# An antibody Fv against a TfoX C-terminal domain-containing protein

The starting design was an antibody Fv with no well-defined seat on its target, a TfoX C-terminal domain-containing protein. Its placement was too uncertain to say which side chains met which. All the structures and binding changes described here were computational predictions, and none was observed in an experiment.

The target, possibly a single domain of the full protein: MGELSTLPNIGKTVEQQLNQVGIETIEQLTDIGSRGAWSRIKSIDHSACINRLYALEGAIEGIRWHNLSEEVKEELKDFYNTFK

The starting design: VH: EVQLVESGGGLVQPGGSLRLSCAASGFTFSNHNMNWVRQAPGKGLEWVGEITSKVSGYTTHYAESVKGRFTISRDDSKNSLYLQMNSLKTEDTAVYYCARFTLPPPGATNDENYFDPWGQGTTVTVSS VL: DIVMTQTPLSLSVTPGQPASISCKSSQSFSNPYLLTFINWVLQKPGQSPQRLIYEVSKRASGVPDRFSGSGSGTDFTLKISRVEAEDVGVYYCMQDLRNYTFGQGTKLEIK

Binder residues are marked HC for the heavy chain and LC for the light chain, and numbering runs sequentially along each chain. Each mutant was compared with the parent sequence, meaning the best design up to that point.

## The binding loops of both chains

HC L103D, in CDR-H3, was predicted to impair binding. The replacement exchanged a branched hydrocarbon for a short carboxylate, which is costly to bury without a polar partner. That would suit a nonpolar site poorly, but neither design had a reliable placement in which to check the idea.

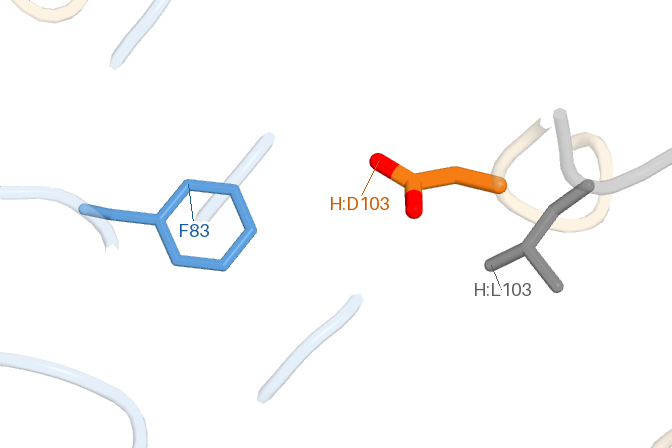
HC L103D near target F83, with the parent laid onto the mutant's pose, the old side chain in gray, the new one in orange and the target residue in blue. These views use one predicted model apiece and draw its polar contacts as dashes; a bond that most other predictions lack is treated as absent in the text.

In CDR-L3, LC L97S was also predicted to impair binding. Serine offers much less nonpolar surface than leucine, so lost packing was a plausible cause, although the complex remained too uncertain to identify a partner on the target.

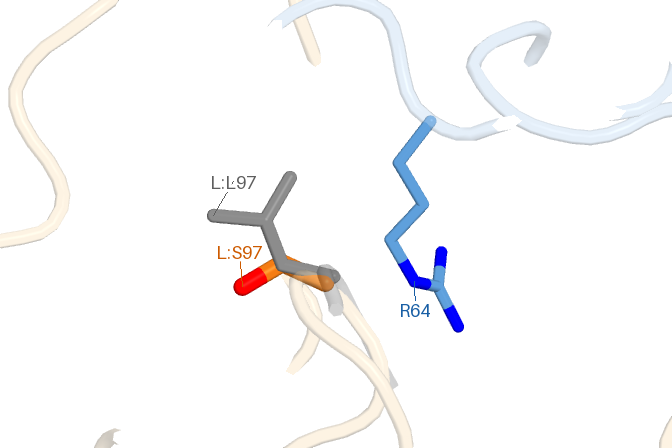
LC L97S and target R64, with the parent superimposed on the mutant's pose.

The prediction for LC N31T, in CDR-L1, was impaired binding. Both side chains are small and polar, but threonine branches close to the backbone and cannot reproduce the reach or hydrogen-bonding pattern of an amide. No dependable contacts showed whether that difference was responsible.

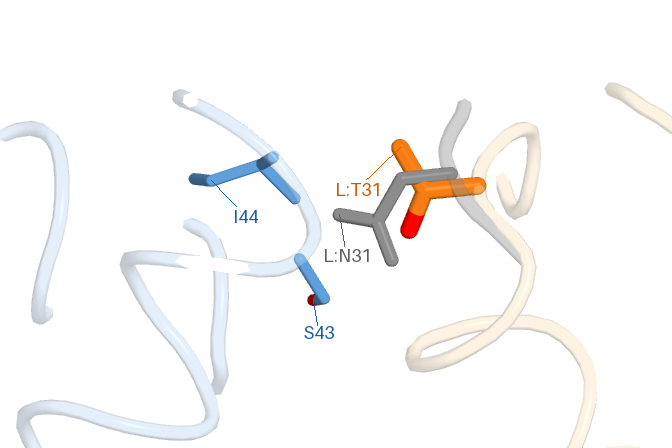
LC N31T beside target S43 and I44, with the parent laid onto the mutant's pose.

HC N31Q, in CDR-H1, left predicted binding about the same. Glutamine kept the amide and moved it one carbon farther from the backbone. The Fv was still poorly located, and with nothing gained, the parent sequence kept its asparagine.

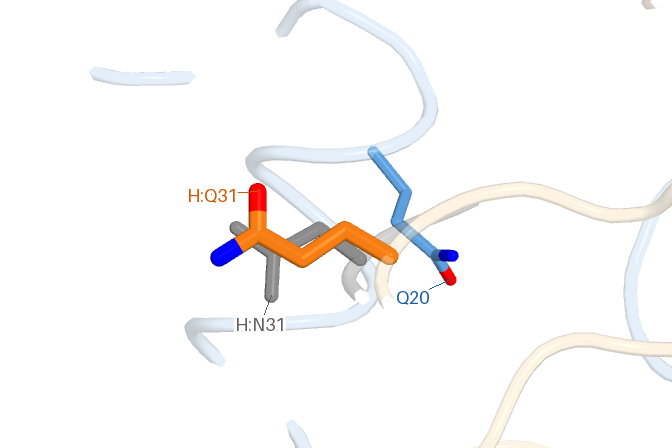
HC N31Q shown with target Q20.

Back in CDR-H3, the HC P105T replacement was predicted to impair binding. This proline lay in the middle of a run of three, which would restrict the shapes open to the loop. Threonine may have loosened it, an inference from the sequence alone because neither complex was well defined.

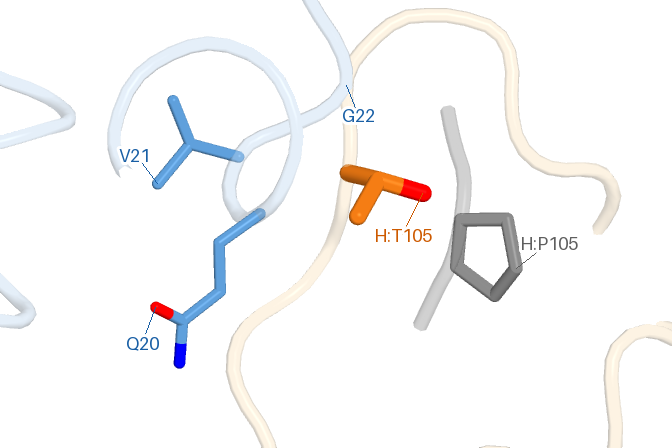
HC P105T near target Q20, V21 and G22, with the parent overlaid on the mutant's pose.

LC F37S was predicted to impair binding as well. It stripped an aromatic ring from CDR-L1 and left a small hydroxyl-bearing side chain. The ring could have served to cover target surface or to support its own loop, and the uncertain structures did not distinguish these roles.

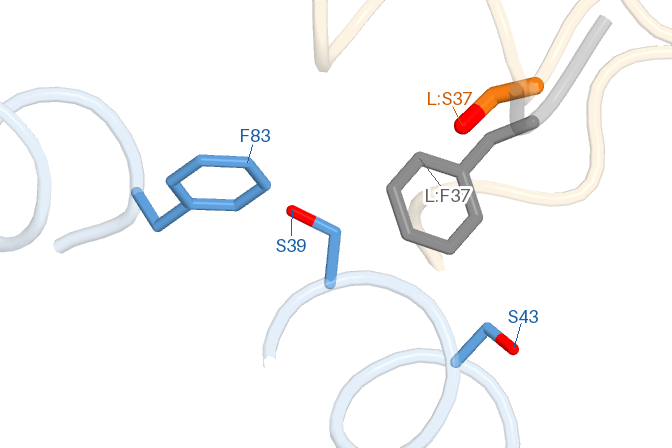
LC F37S with target S39, S43 and F83.

For HC S53K, in CDR-H2, the computed outcome was impaired binding. Lysine needs far more room than serine, and its charge needs water or an acceptor nearby. Either demand might have gone unmet, but there were no trustworthy contacts to consult.

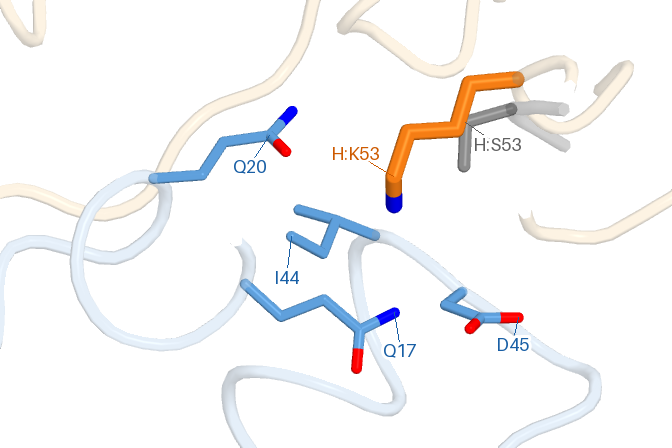
HC S53K with target Q17, Q20, I44 and D45, the parent superimposed on the mutant's pose.

The CDR-L1 mutant LC Y33S was predicted to have impaired binding. Serine retained a hydroxyl but gave up the broad ring and its reach, suggesting that a hydroxyl alone was not enough here. How the Fv sat remained unresolved with either residue.

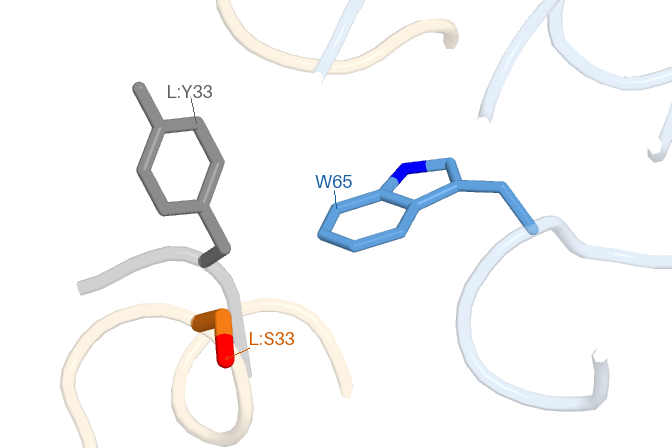
LC Y33S and target W65, with the parent laid onto the mutant's pose.

HC L103N was predicted to impair binding, again without a settled placement. Asparagine is close to aspartate in size but neutral, so charge alone could not account for both results at this CDR-H3 position. The simpler reading was that leucine's nonpolar bulk mattered.

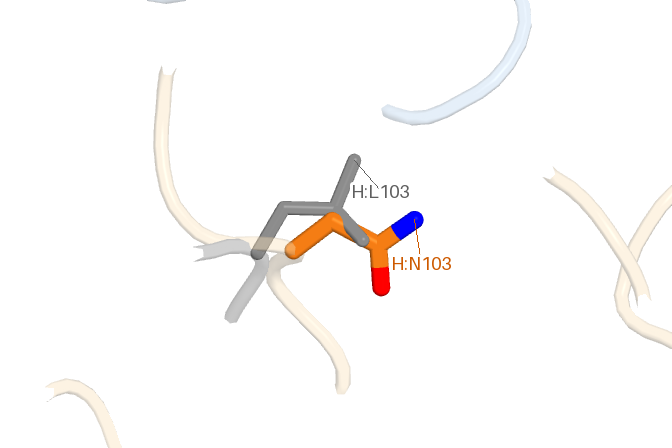
HC L103N with the parent overlaid on the mutant's pose and no target residue near enough to draw.

With LC F37T, the prediction was likewise impaired binding. Threonine has a methyl group that serine lacks, yet neither stood in for phenylalanine, which pointed to a need for a large nonpolar side chain. Contacts were still unreliable, and the starting design remained the parent sequence.

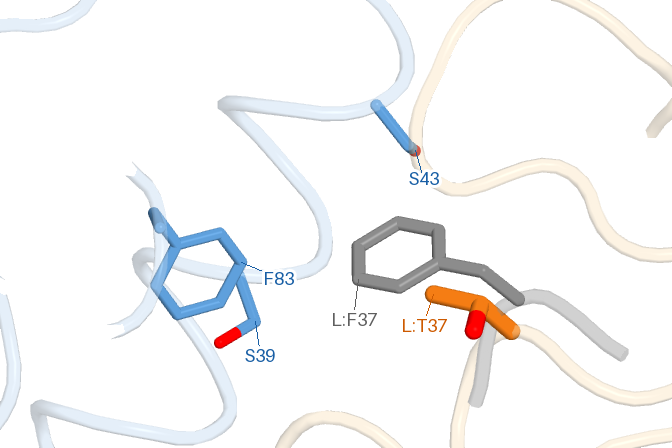
LC F37T alongside target S39, S43 and F83.

## CDR-H3 and CDR-H2

HC D111Y, in CDR-H3, was predicted to improve binding. A short acidic side chain became a large neutral aromatic one, and the Fv now had a placement from which contacts could be read. The tyrosine itself made no consistent contact with the target, however, so direct interactions did not explain the gain. Removing the charge or altering the loop's preferred shape may have helped. This mutant became the parent sequence.

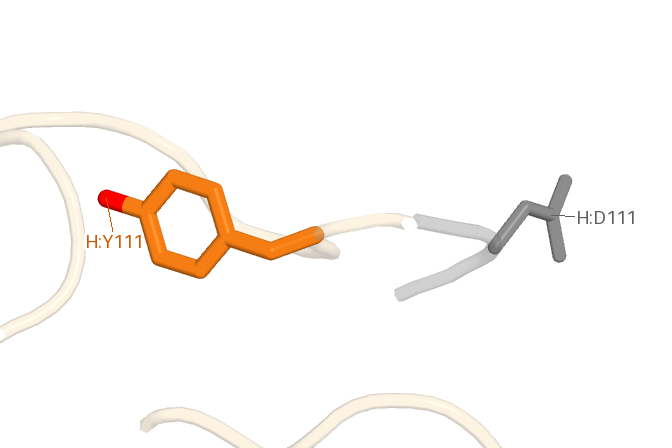
HC D111Y with the parent laid onto the mutant's pose and no target residue close enough to show.

On that background, HC S56H in CDR-H2 was predicted to impair binding severely. The serine had formed a hydrogen bond with target Q17, in a helix, and rested against target D45, in a loop. With histidine there, the Fv could no longer be placed reliably. A small hydroxyl seemed well matched to the space between these polar residues, whereas an imidazole ring probably crowded it or could not reproduce the bond. The serine was retained.

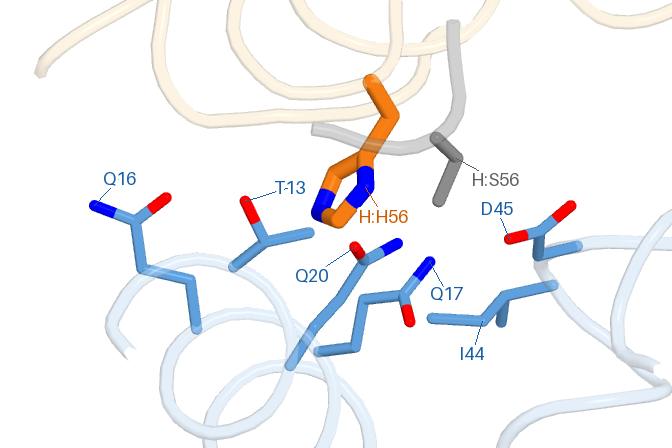
HC S56H among target T13, Q16, Q17, Q20, I44 and D45, with the mutant laid onto the parent's pose.

## CDR-L3 and CDR-L1

The CDR-L3 replacement LC D96S was predicted to improve binding. Aspartate and serine each only grazed target S43, so the local contacts offered little explanation. The visible change was on the other chain, where HC V55 began to pack against target Q17. Removing a carboxylate near the interface may have eased the cost of shedding water or let the Fv settle differently. LC D96S joined HC D111Y in the parent sequence.

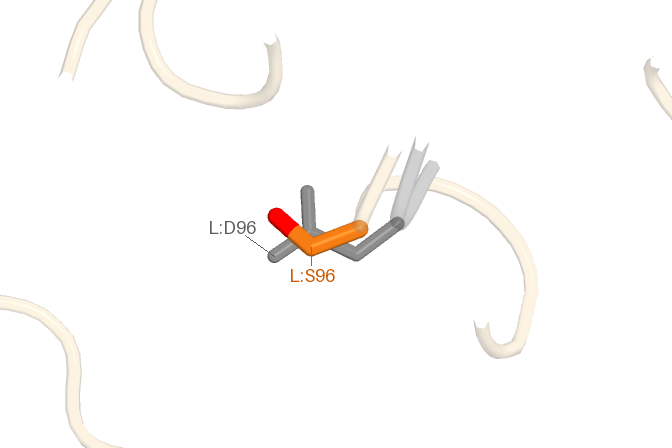
LC D96S, with no target residue within drawing distance.

LC T36L, in CDR-L1, was predicted to improve binding greatly. Threonine had made only glancing contact with target R40, while leucine packed against both S39 and R40 on that target helix. Leucine can suit such polar neighbours because it reaches farther than threonine and can lie along their carbon atoms, particularly the aliphatic stem of arginine.

The heavy-chain contacts shifted too. HC F101 gained packing against target S43 and I44, and HC L103 exchanged target V21 and R40 for Q20, while HC S53 lost its hydrogen bond to target Q20. The benefit therefore probably reflected a broader reseating of the Fv as well as leucine's own contacts, enough to outweigh those lost. The replacement was carried forward.

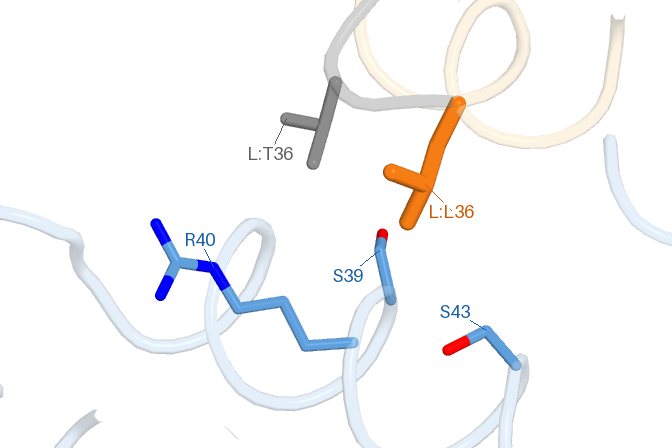
LC T36L with target S39, R40 and S43.

## CDR-H3 against the target helices

HC Y111S was predicted to impair binding. In the parent sequence as it now stood, the tyrosine packed against target V21 and R40 and formed a hydrogen bond with target S43. Serine merely brushed target R40. The ring apparently supplied both a surface spanning two helices and the reach for the hydrogen bond, so the tyrosine was kept. It had lacked steady contacts when first introduced, which showed how much a residue's modelled role could depend on the rest of the design.

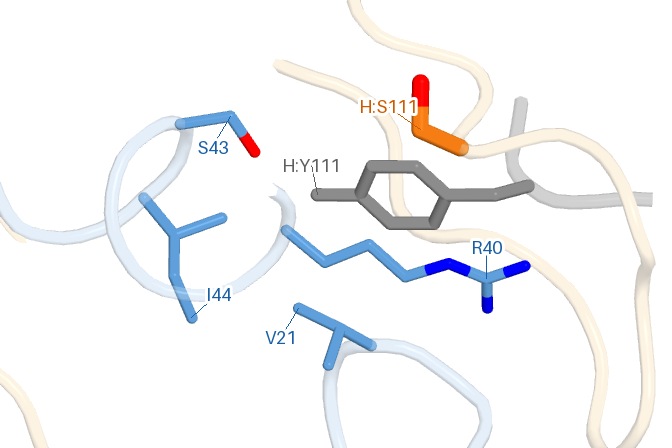
HC Y111S with target V21, R40, S43 and I44.

## The interface as a whole

The best design of the series combined HC D111Y, LC D96S and LC T36L. Together they were predicted to improve binding greatly over the start, and the modelled interface was well defined.

The final design: VH: EVQLVESGGGLVQPGGSLRLSCAASGFTFSNHNMNWVRQAPGKGLEWVGEITSKVSGYTTHYAESVKGRFTISRDDSKNSLYLQMNSLKTEDTAVYYCARFTLPPPGATNYENYFDPWGQGTTVTVSS VL: DIVMTQTPLSLSVTPGQPASISCKSSQSFSNPYLLLFINWVLQKPGQSPQRLIYEVSKRASGVPDRFSGSGSGTDFTLKISRVEAEDVGVYYCMQSLRNYTFGQGTKLEIK

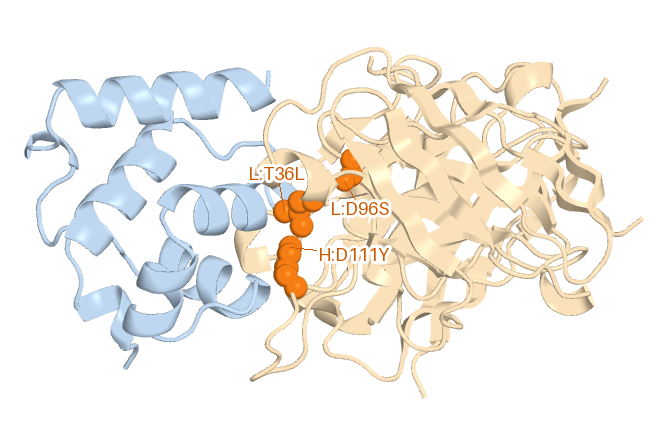
The whole final complex, with the target in pale blue, the binder in pale orange and the side chains that differ from the start as orange spheres.

Along the target helix running through R35 to I44, and the nearby target F79 to F83 stretch, the predictions favored large nonpolar and aromatic side chains. LC L36 lay against target S39 and R40, LC Y33 covered target R35, G36 and F79, and LC F37 met target K42, S43 and F83. LC L34 and LC L97 also gathered around target F83. This arrangement offered a likely reason, in hindsight, why small polar residues fared poorly at LC positions 33, 37 and 97, although those mutants were tested before the placement was clear.

CDR-H3 supplied similar chemistry next door. HC Y111 spanned target V21, R40 and S43, HC F101 lay on target S43 and I44, and HC L103 and HC P104 met target Q20 and V21, respectively. Polar contacts surrounded this packing. HC S56 hydrogen-bonded to target Q17, HC E50 to target H46 and LC N31 to target T82, while HC N33 and LC Q27 bonded to the target backbone at I44 and K84, respectively. HC N31 used its own backbone to reach target Q20, which may explain why glutamine was tolerated there. Several of these positions were never varied, so their importance rested on the modelled contacts alone.

For this target, then, the predictions favored aromatic rings at HC 111, LC 33 and LC 37, leucines at HC 103, LC 36 and LC 97, proline at HC 105, an amide at LC 31, and small neutral side chains at HC 53, HC 56 and LC 96. They argued against trading the packing residues for small polar ones, against aspartate at HC 103, HC 111 or LC 96, and against bulky replacements for the CDR-H2 serines, especially HC S56 beside target Q17 and D45.